The target was an NTF2 domain-containing protein from flowering plants (Mesangiospermae), possibly one domain of a longer chain: MEEHVEMVGRAFVDHYYHLFDKDRAALSSLYQQTSMLTFEGQKIVGVEEISSKLNQLPFDQCQHEVSTIDSQPSSCTGGIMVFVSGSLQLPGEEHHLRFSQMFHLIPTPQGSFYVQNDIFRLNYG

The starting design was a 63-residue minibinder: SRAERRREYRRVERIYEAILRAYGEIFERRLAAGELSEDDIGRYKLLFRVLRKDMALALAPYQ

Predicted complex (target, then binder):
């Protein structure tokens, strides 16, 4: 059902950015060894490598503000594609950064989801 | 090894230089065309500052 996909996408996005903004080290639990992150064109594979990249980003104490979320079922059984647009506020900065991010979510046997693919762009073009 | 670190340094450096160049060209073009408010300029300056900081952190292991 489309409503199920939208609900899961919204819940995942809320959870993801809460962890990112409040407990970034915990994000590693959302990725697996086959996961790929592309961050501004830099491709990174694997849970440890992705966690290291995310934790070194100069986004300490940032606040994600989500503007839009689009969710679609993927061709994988139970898979969900999620596309996010929003802004990123950094402490002490007057201006916000605009961003877009895509997640491909795959169900886990435990009834949760993990991120198989993750693409992040700062948008100023 | 030293050669391996130098190769990885250049690989990462090229990624960041490409995006900084692309955004810089867009910024300069829009600035020259009078398309940017003071707020827009501030947002671009923040973008460049953040990307350069991320670049420095990403290159550090290979120096």
């Amino acid at each position: 059902m489309e409503e199920h996909v939208e609900m899961v996408g919204r819940a995942f996005v809320d959870h993801y950015y809460h962890l990112f903004d409040k407990d970034r080290a915990a994000l590693s639990s959302l990725y697996q060894q086959t996961s790929m992150l592309t961050f501004e064109g830099q491709k990174i594979v694997g849970v440890e490598e992705i966690s290291s990249k995310l934790n070194q980003l100069p986004f300490d104490q940032c606040q994600h503000e989500v503007s839009t979320i689009d969710s679609q079922p993927s061709s994988c059984t139970g898979g969900i594609m999620v596309f996010v647009s929003g802004s990123l506020q950094l402490p002490g900065e007057e201006h916000h950064l605009r961003f877009s991010q895509m997640f491909h979510l795959i169900p886990t046997p435990q009834g949760s989801f993990y991120v198989q693919n993750d693409i992040f762009r700062l948008n100023y073009g | 090894s030293r050669a391996e670190r130098r190769r990885e340094y250049r690989r990462v450096e090229r990624i960041y230089e490409a995006i900084l160049r692309a955004y810089g060209e867009i910024f300069e073009r829009r600035l020259a065309a009078g398309e940017l408010s003071e707020d827009d300029i501030g947002r671009y300056k923040l973008l460049f500052r953040v990307l350069r900081k991320d670049m420095a952190l990403a290159l550090a292991p290979y120096q």

Two binder helices lay across the target's strands and loops. There the target offered a hydrophobic surface, including Pro58, Phe59, Leu97, Leu122 and Tyr124, along with the polar Gln42, Lys53, Glu93 and His95. All structures and binding effects described here were computed, not measured.

## Step 1: Position 54

Asp54→Leu, in the binder's second helix, was predicted to strengthen binding greatly. The aspartate had formed a salt bridge with target Lys53 and touched Pro58. Leucine gave up the bridge but settled against target Phe39, Pro58 and Phe59, suggesting that covering this hydrophobic patch was worth more than pairing charges. The substitution was kept.

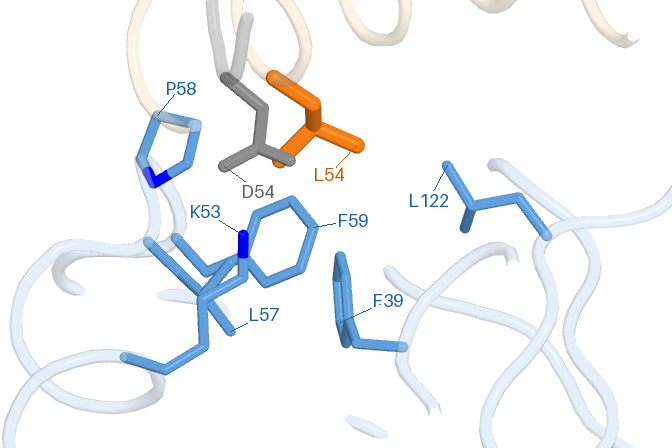
Asp54→Leu, with the old side chain in gray, the new one in orange, and target residues including Phe39, Lys53, Pro58 and Phe59 in blue. Each close-up shows one of several predicted models, with close polar atoms joined by dashes; the text follows the consensus of the predictions, so the two can differ.

## Step 2: Position 50

Val50→Met left predicted binding essentially unchanged. Valine touched target Leu97, and the longer methionine also reached Pro58 and Phe59. The extra contact brought no clear benefit, so valine stayed.

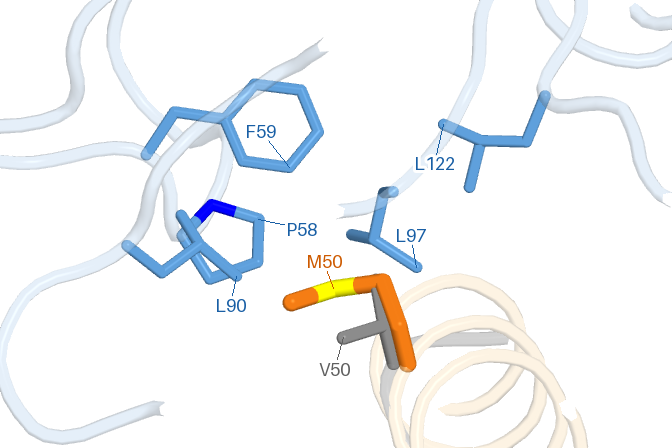
Val50→Met beside target Pro58, Phe59 and Leu97.

## Step 3: Positions 42, 46, 47 and 53

Together, Gly42→Ile, Leu46→Tyr, Leu47→Ile and Lys53→Glu were expected to reduce affinity sharply. The binder adopted a different pose: residues 46 and 47 left target Leu97 and its neighbors for Tyr124, and binder residue 53 lost target Pro58. No single substitution could be blamed, and all were discarded.

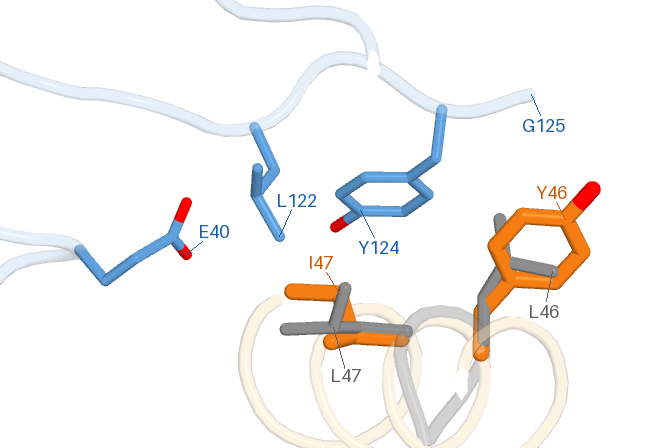
Leu46→Tyr and Leu47→Ile near target Leu122 and Tyr124, with the old binder overlaid on the new pose.

## Step 4: Position 55

Met55→Lys ranked about level with the best design so far and was not kept. Neither side chain made lasting contact with the target, which probably explained why a charge was tolerated.

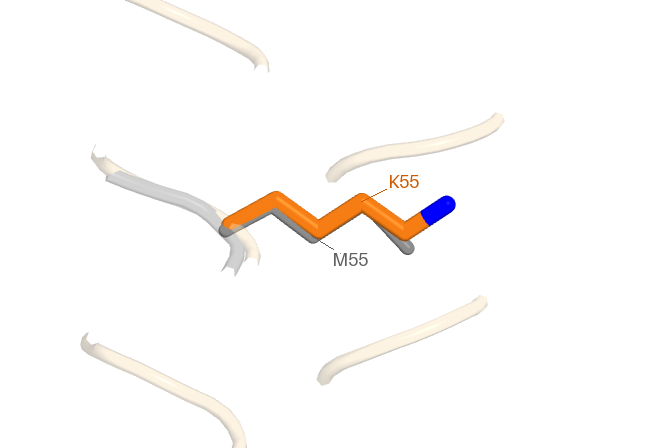
Met55→Lys, with no target residue near enough to be drawn.

## Step 5: Position 16

Tyr16→Val, in the first helix, was predicted to weaken binding. Tyrosine had rested against target Glu40, whereas valine found no steady partner and was probably too short to span the gap. Tyrosine was retained.

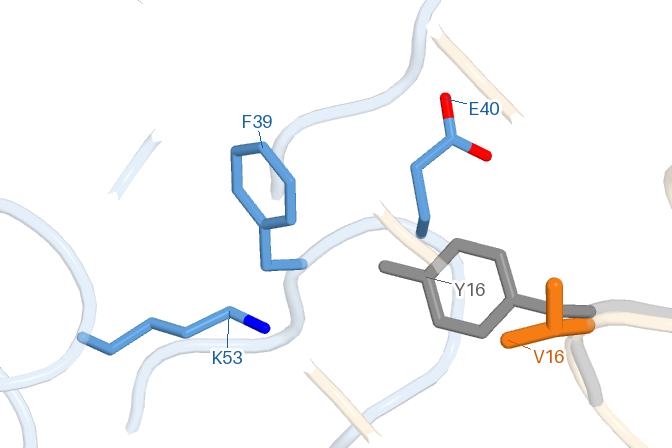
Tyr16→Val near target Phe39, Glu40 and Lys53.

## Step 6: Position 43

With Arg43→Gln, predicted binding hardly moved. Glutamine lay against target His95 and Tyr124 as arginine had, so the positive charge seemed dispensable. The substitution was not adopted.

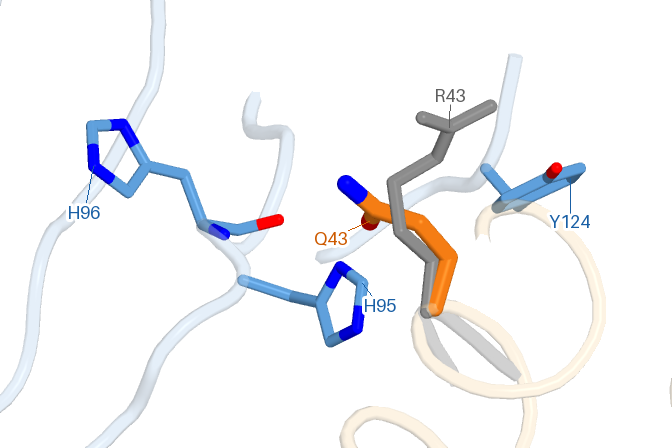
Arg43→Gln beside target His95, His96 and Tyr124.

## Step 7: Position 43 again

The charge reversal Arg43→Glu also ranked about the same. Glutamate kept target His95 and formed a salt bridge with Arg98, but lost Tyr124, as did binder Asp40 and Tyr44. Gains and losses may have canceled, and arginine remained.

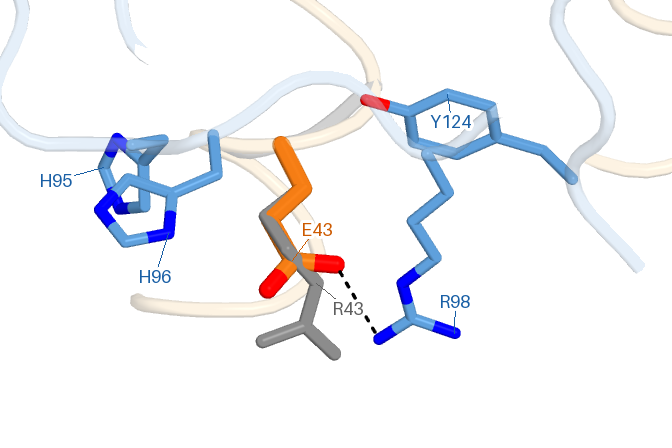
Arg43→Glu with target His95, Arg98 and Tyr124.

## Step 8: Positions 43, 47, 57 and 58

Arg43→Ile, Leu47→Gly, Leu57→Ile and Ala58→Leu were jointly predicted to diminish binding severely and were dropped. The binder could not be placed reliably, leaving its new contacts unknown. Glycine removed a side chain that had met target Leu97 and Leu122, and it tends to destabilize helices, but its effect was not isolated.

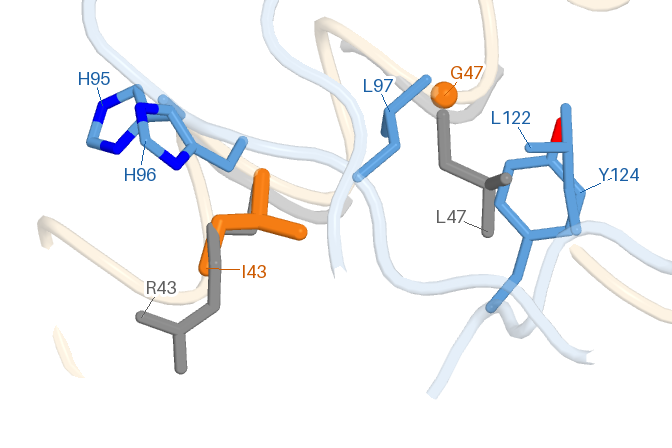
Arg43→Ile and Leu47→Gly with target His95, Leu97, Leu122 and Tyr124.

## Step 9: Position 44

Tyr44→Trp made little difference to predicted binding. Either aromatic side chain leaned on target Tyr124, and the larger ring system offered no evident advantage. Tyrosine stayed.

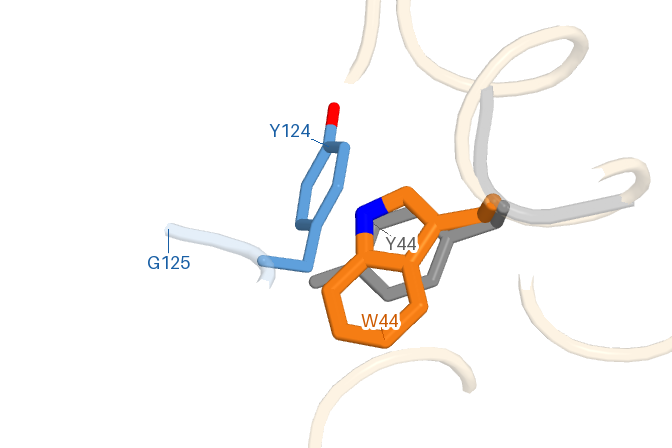
Tyr44→Trp next to target Tyr124 and Gly125.

## Step 10: Positions 19, 26, 46 and 57

The combination of Ile19→Asn, Ile26→Val, Leu46→Phe and Leu57→Ser was expected to enhance affinity, and it became the best design so far.

In the first helix, Ile19 had simply touched target Glu40, whereas Asn19 hydrogen-bonded to that residue's backbone and to target Arg121. Val26 met target Gly125, where isoleucine had lacked a steady contact. In the second helix, Phe46 kept leucine's contacts with target Glu93, His95, His96 and Leu97 and added Leu90. Ser57 exchanged contact with target Pro58 for a hydrogen bond to the backbone of target Gln56. Both the hydrogen bonds and the fuller packing could have helped, but the credit belonged to the set.

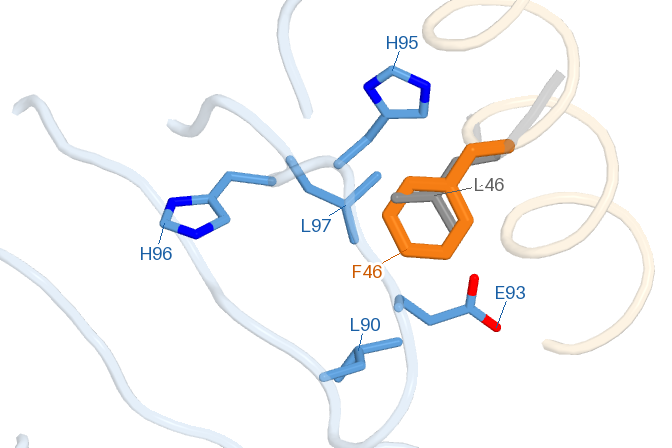
Leu46→Phe among target Leu90, Glu93, His95, His96 and Leu97.

## Step 11: Position 26

After Val26→Leu, predicted binding was much the same. The side chain's contact shifted from target Gly125 to Tyr124, apparently an even trade, so valine was retained.

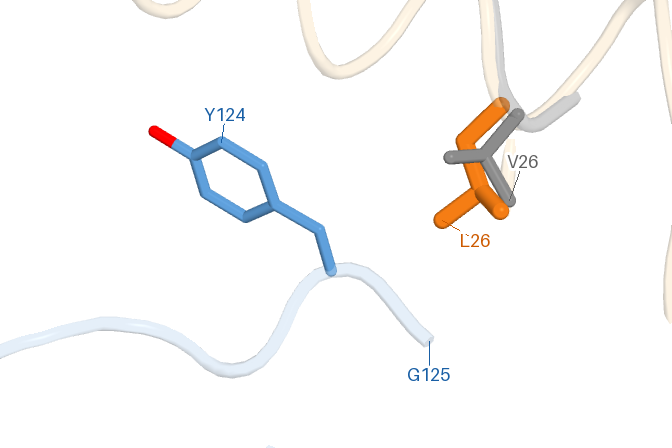
Val26→Leu beside target Tyr124 and Gly125.

## Step 12: Position 58

Ala58→Val was predicted to weaken binding greatly and was rejected. Both residues only grazed target Gln42 and Lys53, although neighboring binder Ser57 lost its hydrogen bond to target Gln56. The contacts did not fully explain so large an effect; the added bulk may have kept this end of the helix from seating closely.

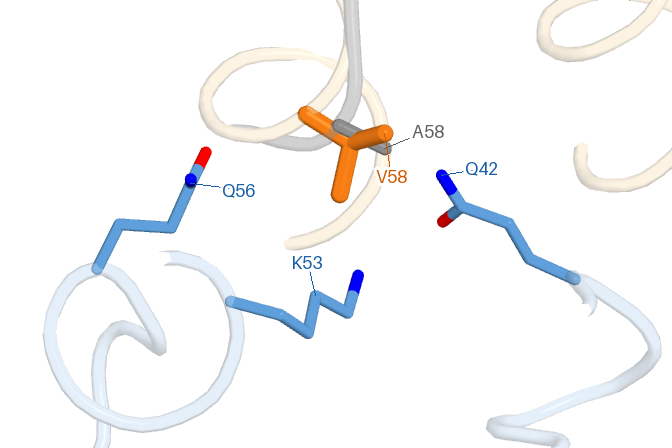
Ala58→Val near target Gln42, Lys53 and Gln56.

## Step 13: Positions 19, 44, 46 and 54

A design carrying Asn19→Ile, Tyr44→Phe, Phe46→Leu and Leu54→Asp ranked far lower and was set aside. Binder residue 19 lost its hydrogen bonds, residue 46 lost target Leu90 and His96, and residue 54 traded target Phe39 and Phe59 for its old salt bridge. Binder Phe44 still touched target Tyr124. Three of the substitutions were reversions, so the result agreed with steps 1 and 10 without singling out a cause.

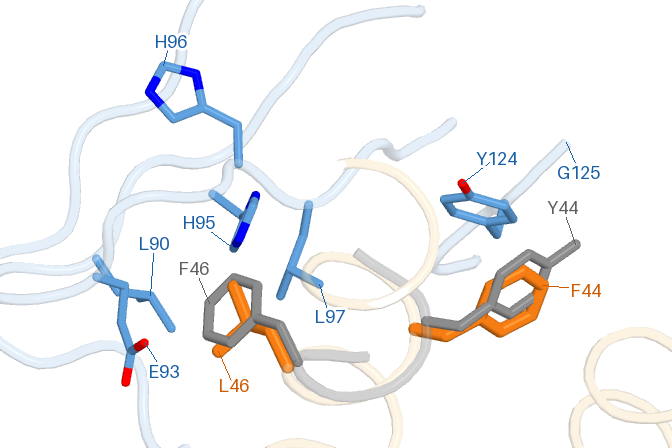
Phe46→Leu and Tyr44→Phe with target Leu90, His95, Leu97 and Tyr124.

## Step 14: Position 39

Asp39→Leu was expected to have little effect on affinity. Charged or hydrophobic, this residue merely brushed target His95, as might be expected at the rim of an interface. Aspartate stayed.

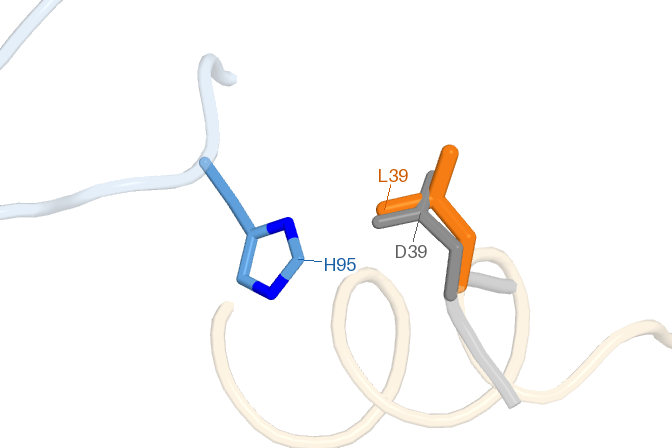
Asp39→Leu near target His95.

## Step 15: Position 46

Phe46→Ile reduced predicted binding. Isoleucine held on to target Glu93, His95 and Leu97 but no longer reached Leu90 or His96. A flat ring probably fitted against this loop better than a branched side chain, and phenylalanine was kept.

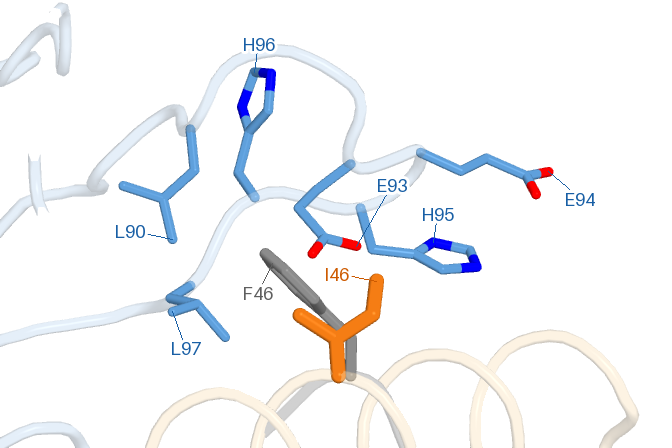
Phe46→Ile among target Leu90, Glu93, His95, His96 and Leu97.

## Step 16: Positions 19, 26, 57 and 58

Asn19→Tyr, Val26→Ser, Ser57→Thr and Ala58→Gln together ranked much lower and were discarded. No trustworthy binding arrangement emerged, so contacts could not explain the result. Replacing the hydrogen-bonding Asn19 and enlarging residue 58 were both plausible contributors.

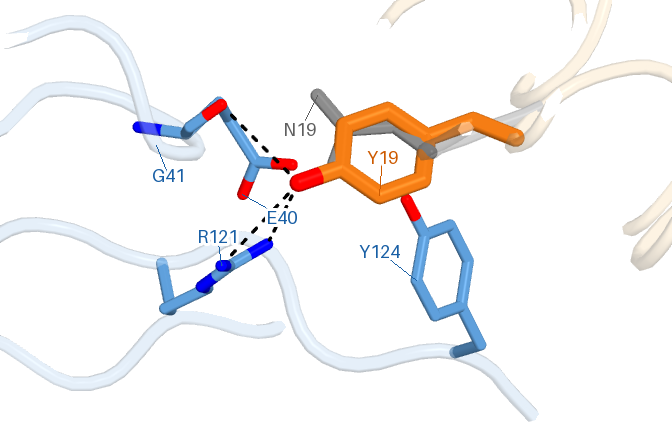
Asn19→Tyr with target Glu40, Gly41, Arg121 and Tyr124.

## Step 17: Position 23

Tyr23→Ala, in the first helix, was predicted to boost binding and was carried forward. Alanine gave up a hydrogen bond to the backbone of target Leu122 but still touched target Tyr124. Binder Ala22 and Leu51 now met that tyrosine too, and binder Tyr44 hydrogen-bonded to its backbone. Removing a bulky ring may have let target Tyr124 nestle between the two helices.

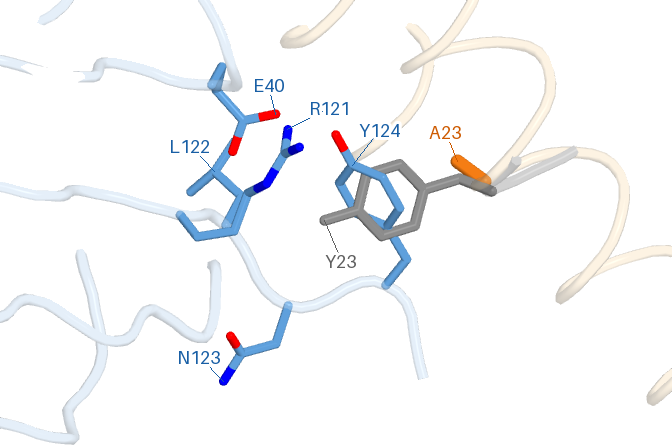
Tyr23→Ala beside target Leu122, Asn123 and Tyr124.

## Step 18: Position 46 again

Phe46→His left predicted binding about where it was and was not adopted. Histidine lost target Leu90 and His96, as isoleucine had, while keeping Glu93 and Leu97. Unlike isoleucine, it offered a flat ring and a hydrogen bond to the backbone of target His95, which may have compensated.

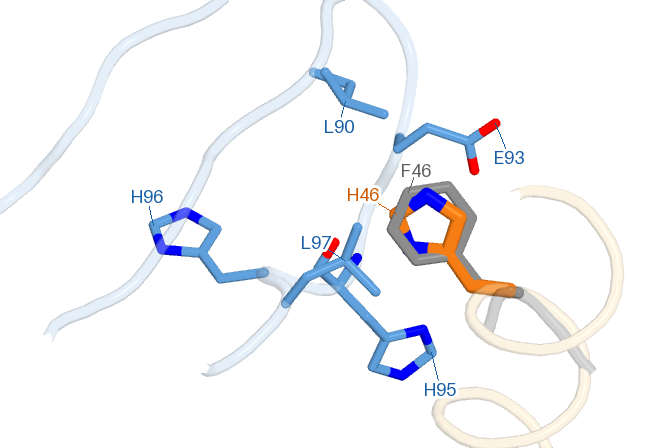
Phe46→His among target Leu90, Glu93, His95, His96 and Leu97.

## The resulting design

The best design overall came from step 17: SRAERRREYRRVERIYEANLRAAGEVFERRLAAGELSEDDIGRYKFLFRVLRKLMASALAPYQ

It carried Ile19→Asn, Tyr23→Ala, Ile26→Val, Leu46→Phe, Asp54→Leu and Leu57→Ser. It ranked far higher than the starting design, and its interface was predicted with confidence.

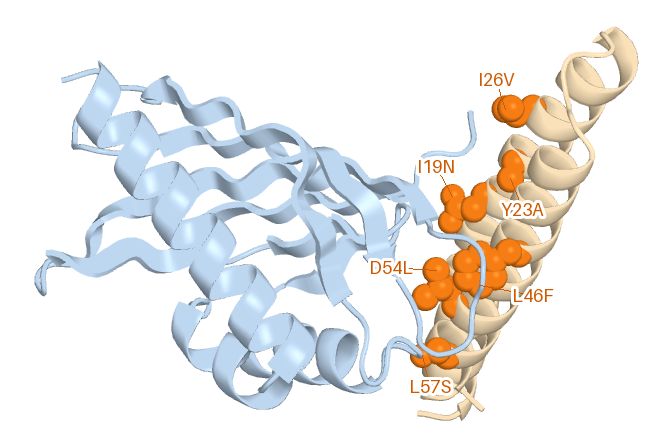
The whole final complex, with the target in pale blue, the binder in pale orange, and side chains that differ from the start as orange spheres.

## What this target wanted from a binder

Along the second helix, the predictions favored a hydrophobic leucine at 54 against target Phe39, Pro58 and Phe59, and a flat ring at 46 beside target Glu93, His95 and Leu97. Around target Tyr124, they favored a small residue at binder position 23 and accepted either tyrosine or tryptophan at 44. At 16, they preferred tyrosine, long enough to reach target Glu40, Gln42 and Lys53. Binder Asn19 and Ser57 supplied hydrogen bonds to the target's backbone, although they were favored only as part of a group.

Binder positions 26, 39, 43, 50 and 55 tolerated the single substitutions tried, without clear gain. The predictions argued against aspartate at 54, valine at 16, isoleucine at 46 and enlarging Ala58. Binder Leu47, which met target Leu122, also seemed worth preserving, though it was never changed alone.